# Side-chain recognition between a minibinder and a response regulatory domain

The starting design was a 76-residue minibinder that laid two helices against a response regulatory domain-containing protein from Sphingomonadales. Every structure and binding effect described here was computed, and none was measured.

Target sequence: MSNRILLVEDDPAVAAVIANILEDANYAVDGPYQTLADGIAAVAEDMPSAAVLDIRLKDGDVGLLAGDLDLYGIPYVFCSGAPDFALMRKHPTAPLILKPLLPTELERMLQTMLH

Starting design: PNYTEKEIDDALEEVLRLLGNFPSAQAKIMQEVLEFSENHPSSLAMKTIKKVIELAKKHTDADALLKDVLELLASA

A model of the two together, with the target as the first chain:
Amino acid sequence: MSNRILLVEDDPAVAAVIANILEDANYAVDGPYQTLADGIAAVAEDMPSAAVLDIRLKDGDVGLLAGDLDLYGIPYVFCSGAPDFALMRKHPTAPLILKPLLPTELERMLQTMLH
Amino acid sequence: PNYTEKEIDDALEEVLRLLGNFPSAQAKIMQEVLEFSENHPSSLAMKTIKKVIELAKKHTDADALLKDVLELLASA
């Protein structure tokens, strides 16, 4: 059974790229979900092994979902077009990957987090 | 000299971009550098971040880079 990775990303083109990277690395993709609310509901329904979270979500602060993941002990990584060190300081266990994503960067990040 | 939060963040962004070449070490290095920056005066933080940048430019091996960064942070 492959690890299931939650993907929350509101840009469909970016979501497709990330999903392809995850599937090529033999992860199961949970999503993509385009909103914070859908991501939160997905975790409540069935907790993933890890998560890839877009920082820029139209319907709220990604920190709310990150807080839930922290509570459940689920590792996650932020994806962004620009660094957000204030967010990273608030969530010091979560790395941030800058877009555009390199497949090896995301794959190796997840391997580190899931060991 | 004292540095603003923005000046520190600009230097941290350079570290993050260079660490794209070292994906297996990125999370640990960034966590250590961010923690160091948070717990030390901005002048020491900036000097140390600049040394991390120099190390990242010279290394080709992620494990060797991580080891040198940890030694640098411990000695600062």

From the binder's first helix, D9 and L12 rested on target F85, E13 met the target loop residue P83, and L16 and R17 lay against L98 in a target strand. From the second helix, M30 and L34 also pressed on target F85, while P23 reached target R108 and Q31 reached target P92. Binder E38 formed a salt bridge with target R89. This design served as the first lead.

## 1. E13->W

Giving the binder E13->W resulted in a predicted loss of binding. The glutamate had rested on target P83, whereas the tryptophan mutant could not be placed reliably. Aromatic rings often stack well on proline, but the indole may have been too bulky beside this loop.

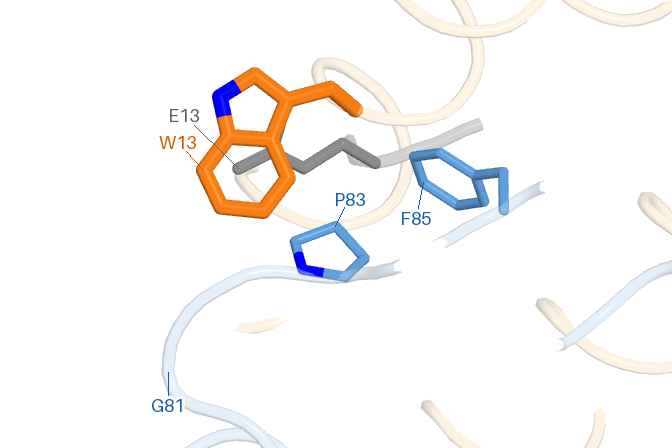
E13->W near target G81, P83 and F85, with the old side chain gray, the new one orange and target residues blue, as in all close-ups. The close-ups each come from a single predicted structure, whose polar contacts are dashed; the text counts only contacts that most of the models share.

## 2. E13->V/L16->Q

When E13->V/L16->Q was introduced into the current lead, predicted binding weakened. Binder E13 and L16 had covered target P83 and L98, respectively, and no dependable arrangement emerged without them. Valine suits helices poorly, and glutamine put a polar amide where two leucines had met, so either could have been responsible.

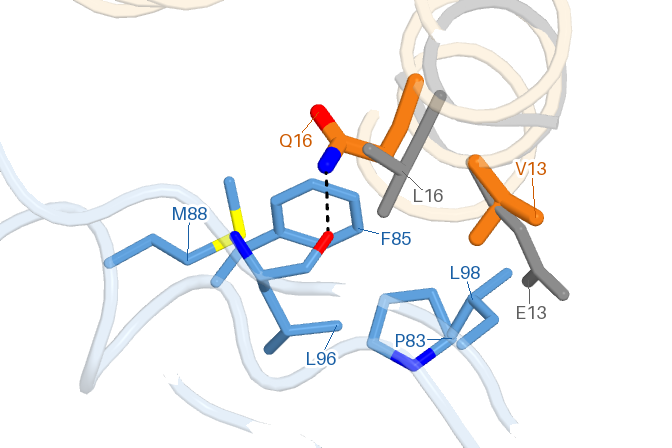
E13->V/L16->Q with target P83, F85, M88, L96 and L98.

## 3. A27->Y

The replacement A27->Y appeared to hurt binding in the calculation. The alanine had only grazed target P95, and the mutant's position on the target was uncertain. A light contact need not mean spare room, and the phenol ring probably needed more than the loop allowed.

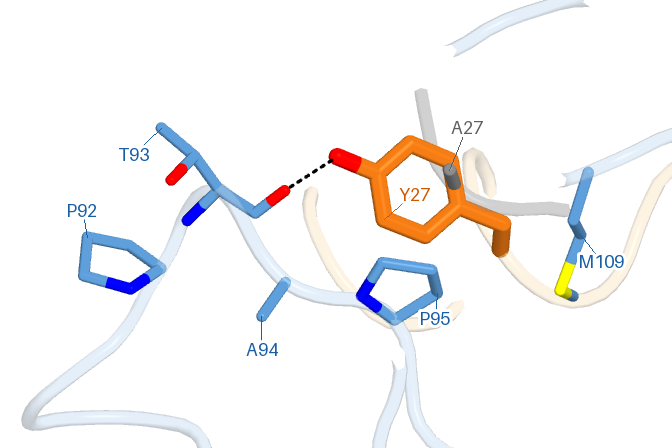
A27->Y beside target P92, T93, A94, P95 and M109.

## 4. D9->I/A27->F

Judged against the current lead, the D9->I/A27->F mutant's predicted hold was much looser. Binder D9 had lain on target F85 and A27 had skimmed target P95, but the mutant had no trustworthy fit. A second aromatic ring at position 27 again suggested crowding, although its effect could not be separated from the isoleucine's.

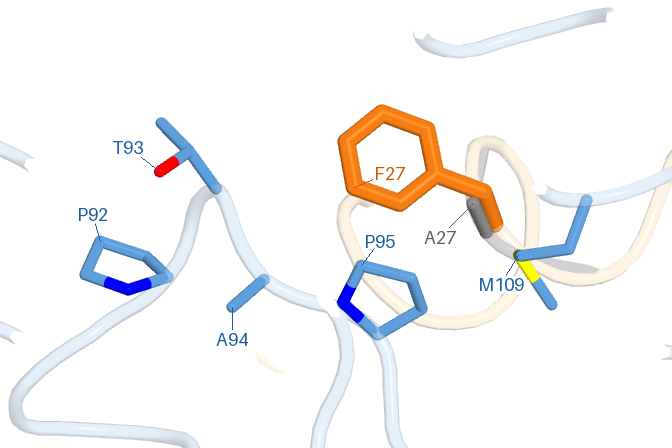
A27->F laid onto the earlier design's pose, with target P92 through P95 and M109.

## 5. E13->Q/Q26->Y

The E13->Q/Q26->Y mutant's computed affinity decreased. Binder E13 had contacted target P83, and Q26 had brushed target P95, L96 and M109; the new contacts could not be assigned. One replacement removed a charge with little change of shape, and the other added a rigid ring. Either might have carried the cost.

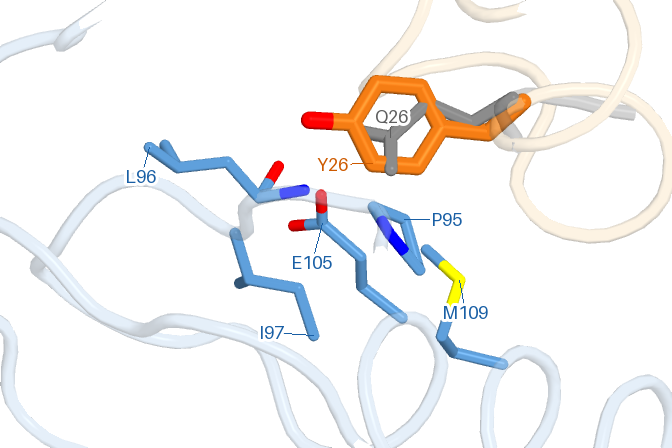
Q26->Y superposed on the earlier design's pose, near target P95, L96, I97 and M109.

## 6. Q31->I

Assessed against the target, mutant Q31->I showed a loss in predicted affinity. The glutamine had leaned on target P92, and with isoleucine the binding geometry was unresolved. Extra hydrophobicity might seem suited to a proline ring, but branching near the backbone may have fitted this loop badly.

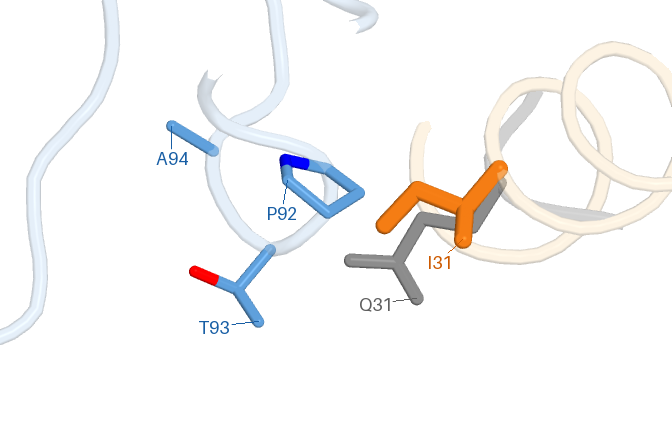
Q31->I on the earlier design's pose, facing target P92, T93 and A94.

## 7. L12->I/L34->P

For a binder carrying L12->I/L34->P, the expected result was a loss of binding. Both leucines had flanked target F85, and the mutant found no convincing placement. Proline lacks the backbone amide hydrogen that a helix uses, making distortion of the second helix a plausible cause, though isoleucine may also have altered the packing.

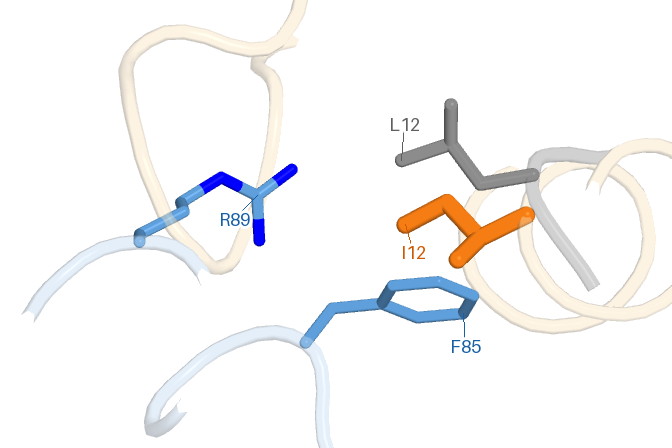
L12->I overlaid on the earlier design's pose, with target F85 and R89.

## 8. Q26->I

When Q26->I entered the current lead, modelled binding was weakened. The glutamine's light contacts with target P95, L96 and M109 gave way to an ill-defined complex. This single replacement suggested that the amide or its flexible stem mattered more than those glancing contacts implied.

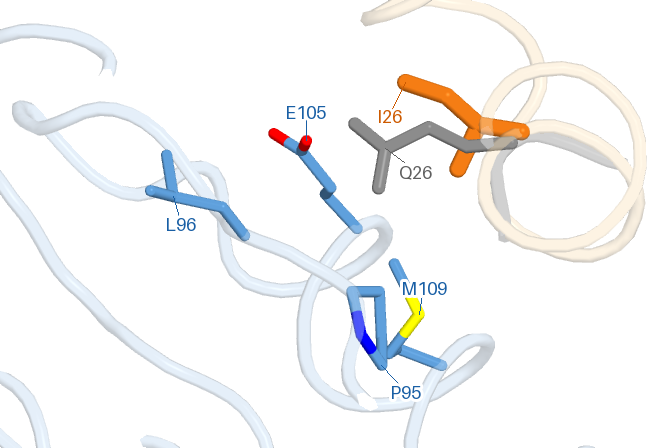
Q26->I on the earlier design's pose, among target P95, L96, E105 and M109.

## 9. E38->D

In the prediction, E38->D seemed to help binding greatly. Aspartate kept both the packing and the salt bridge that glutamate had made with target R89, and elsewhere binder S24 came to rest on target T112. Being one methylene shorter, aspartate may have held the charge pair with less flexibility or let the helix settle differently, but the local contacts did not explain so large a gain. This mutant became the current lead.

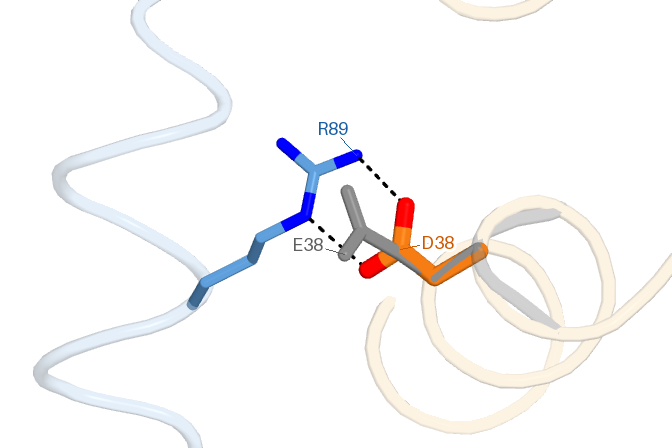
E38->D opposite target R89, with the old binder laid onto the new pose.

## 10. L16->F

Compared with the current lead, now carrying D38, the L16->F mutant was predicted to hold the target far more loosely. The leucine had spanned target M88 and L98, whereas phenylalanine yielded no reliable complex. Both side chains are hydrophobic, so the site apparently selected for size and shape as well.

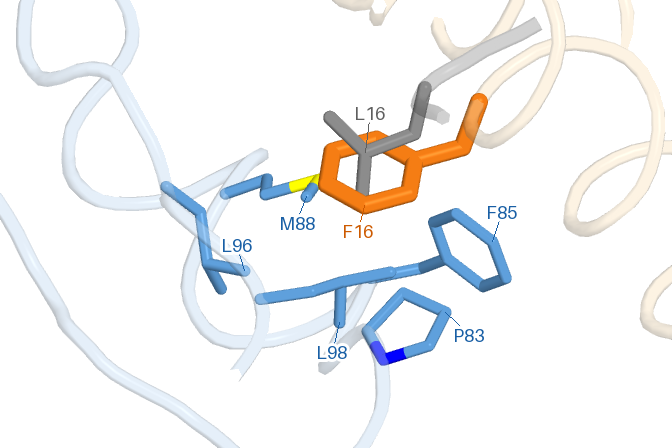
L16->F among target P83, F85, M88, L96 and L98.

## 11. E13->R

The E13->R mutant's predicted affinity fell sharply. Arginine still lay on target P83, as glutamate had, but binder D9 lost its packing on target F85 and binder R17 lost its own on target L98. Reversing the charge one turn from R17 may have rearranged the neighbouring side chains along the first helix.

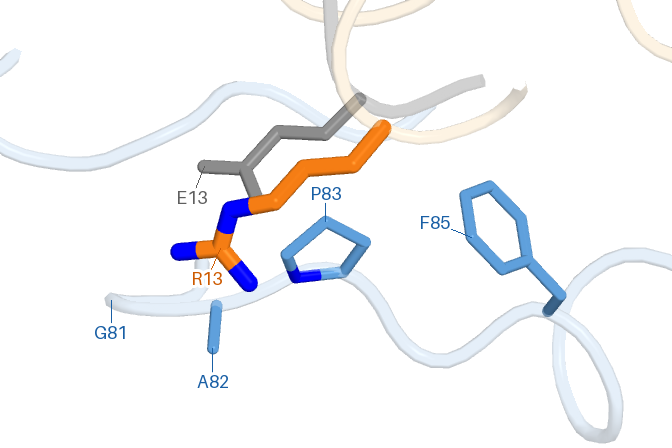
E13->R beside target G81, A82, P83 and F85.

## 12. S24->L/L34->K

Mutant S24->L/L34->K registered a large loss in computed affinity. Binder S24 had met target T112, and L34 had lain across target F85 and R89; the mutant's orientation remained in doubt. Lysine would bring a positive charge close to that arginine, and leucine might crowd the threonine, but neither effect was isolated.

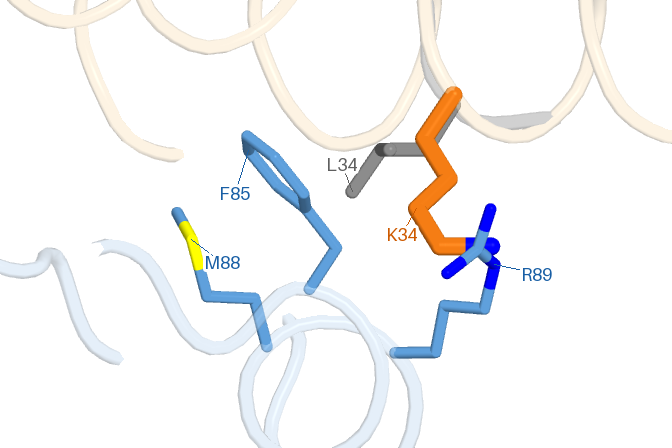
L34->K laid onto the earlier design's pose, with target F85, M88 and R89.

## 13. L34->V/D38->I

Taking on L34->V/D38->I led to a severe predicted loss of binding. Binder L34 had contacted target F85 and R89, and D38 had paired with the same arginine. No credible geometry was obtained for the mutant. Valine has less reach than leucine and isoleucine cannot form a salt bridge, so packing and charge pairing probably both suffered.

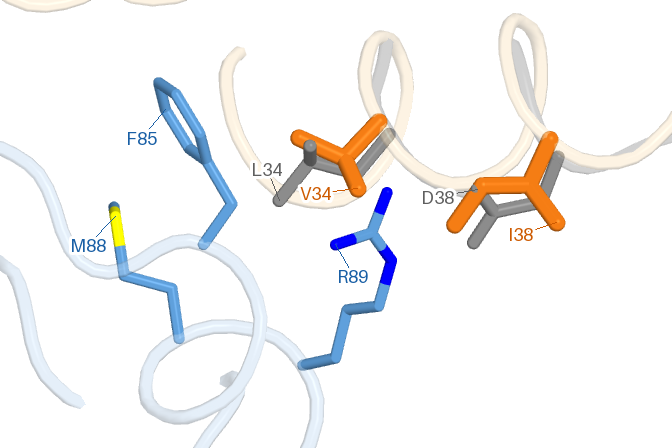
L34->V/D38->I on the earlier design's pose, against target F85, M88 and R89.

## 14. G20->Q/Q31->S

When G20->Q/Q31->S was introduced into the current lead, predicted binding improved. Binder G20 had scarcely reached target E105, whereas Q20 hydrogen-bonded to the backbone of target L96 and L98 and rested against L98. Serine at position 31 preserved the contact with target P92. Elsewhere, binder A27 gained packing on target T93, while binder Q26 gave up its packing on target M109.

A glutamine amide can both donate and accept hydrogen bonds, which suits the exposed backbone of a strand. That offered a plausible explanation, although neither replacement was tested alone. Both were carried forward with D38 in the current lead.

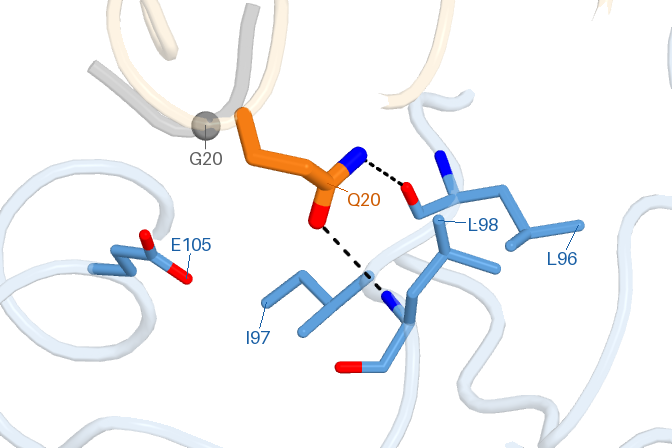
G20->Q alongside target L96, I97, L98 and E105.

## 15. L16->Y/L34->Y

The pair L16->Y/L34->Y appeared to hurt modelled binding badly. Binder L16 had fitted among target P83, M88 and L98, and binder L34 among target F85, M88 and R89. The double tyrosine mutant could not be positioned with confidence. Its larger rings and polar hydroxyls were probably hard to accommodate at one or both sites.

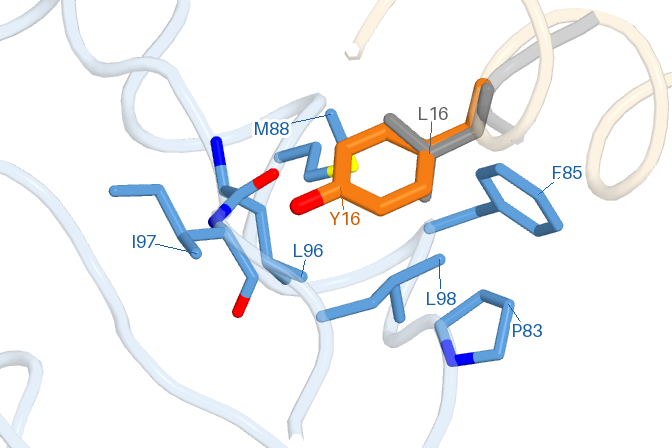
L16->Y superposed on the earlier design's pose, near target P83, F85, M88 and L98.

## 16. P23->D/D38->E

Judged against the current lead, the P23->D/D38->E mutant's computed grip was much looser. Binder P23 had covered target R108 and M109; aspartate kept the former contact, lost the latter and made a backbone hydrogen bond to target T112. Binder E38 retained the salt bridge to target R89 without the accompanying packing. The result agreed with the earlier preference for aspartate at position 38, though losing the proline may also have contributed.

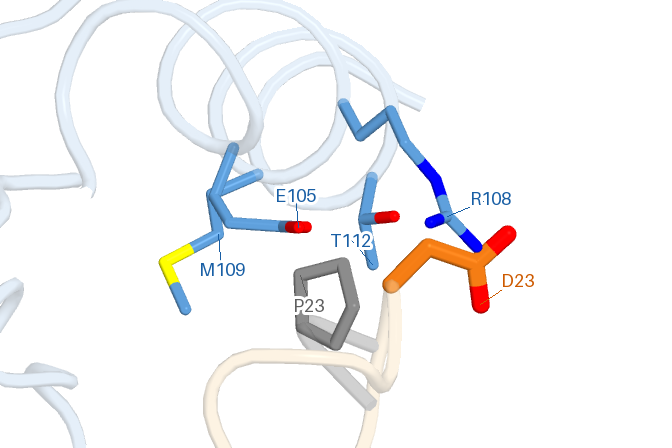
P23->D with target E105, R108, M109 and T112.

## 17. L16->E/R17->N

The L16->E/R17->N mutant's expected affinity decreased steeply. Both original side chains had lain on target L98, with binder L16 also reaching target P83 and M88, and no clear binding mode survived. Burying a carboxylate in this nonpolar patch was probably costly, and asparagine lacked arginine's long aliphatic stem.

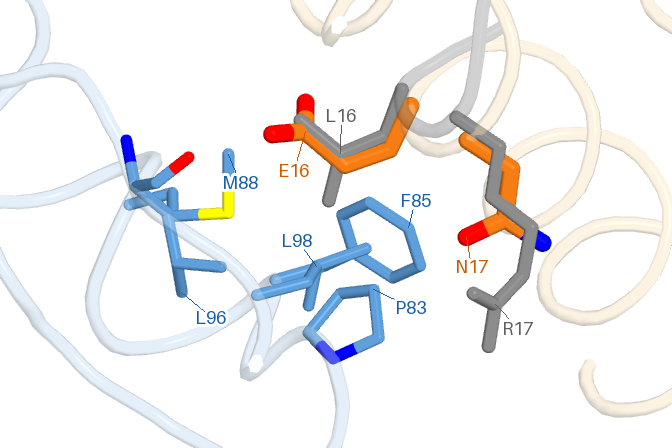
L16->E/R17->N facing target P83, F85, M88, L96 and L98.

## 18. Q26->V

Assessed against the target, mutant Q26->V showed a large loss in predicted affinity. In the current lead, Q26 rested on target P95 and hydrogen-bonded to the backbone of target L96. Valine kept the proline contact but could not supply the bond. Together with the earlier isoleucine result, this pointed to the amide as the valuable feature.

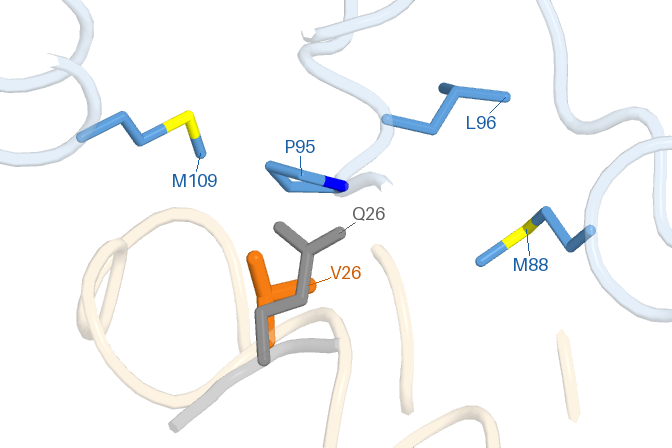
Q26->V near target M88, P95, L96 and M109.

## 19. D9->I/D38->A

With D9->I/D38->A in the binder, the predicted result was a large loss of binding. Isoleucine only skimmed target F85, on which D9 had rested, and alanine lost the salt bridge and hardly reached target R89. Binder L16 came away from target M88, and binder Q20 lost its hydrogen bond and packing with target L98.

New contacts, from binder E13 to target F85 and from binder Q20 to target L101 and R108, did not compensate. The pattern suggested a shift of the whole binder, which could not be assigned to either replacement alone.

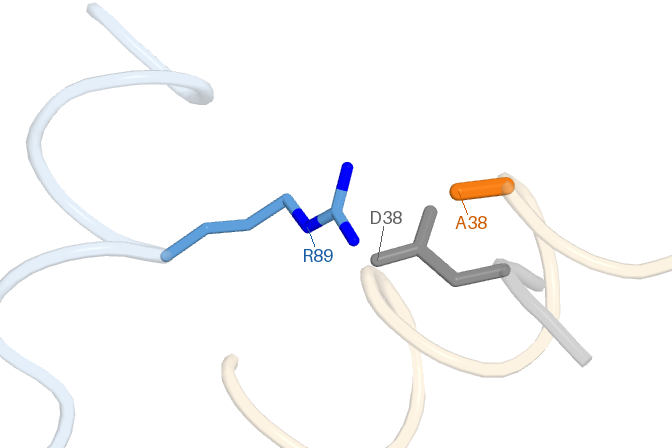
D38->A opposite target R89.

## What the target asked of a binder

The best design was mutant 14, carrying G20->Q/Q31->S/E38->D relative to the start. It was predicted to bind far better than the starting design, and its interface was modelled with confidence.

Final design: PNYTEKEIDDALEEVLRLLQNFPSAQAKIMSEVLEFSDNHPSSLAMKTIKKVIELAKKHTDADALLKDVLELLASA

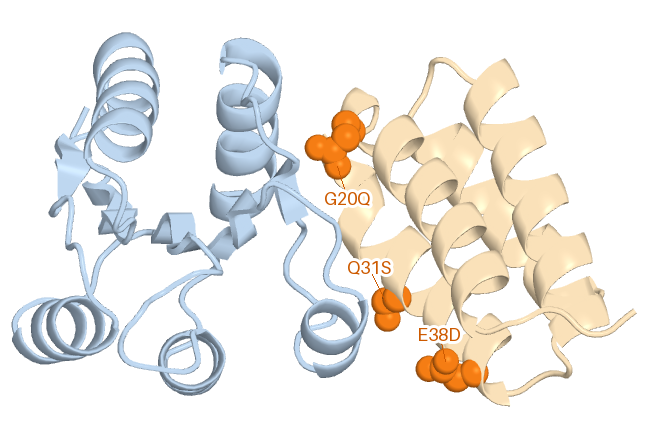
The final complex, with the target pale blue, the binder pale orange and the side chains that differ from the start as orange spheres.

The predictions favored a nonpolar centre of moderately sized side chains: binder L12, M30 and L34 around target F85, and binder L16 among target P83, M88 and L98. Around this centre they favored specific polar partners, namely aspartate at position 38 for target R89 and glutamines at positions 20 and 26 for the backbone of the target strand. The support for Q20 was shared with its companion S31, which lay on target P92.

The best design also kept D9, E13 and R17 along the first helix, P23 and S24 against the target helix bearing R108 and T112, and the small A27 beside the target loop at T93 and P95.

Single replacements argued against aromatic bulk at binder positions 13, 16 and 27, arginine at 13, and branched hydrophobic residues at 26 and 31. Paired replacements argued, less directly, against polar residues at 16, any of the tested substitutes for leucine at 34, and removal of the carboxylate at 38. Overall, the predictions favored keeping the leucines in place and presenting amides to the target's strand and a short acid to its R89.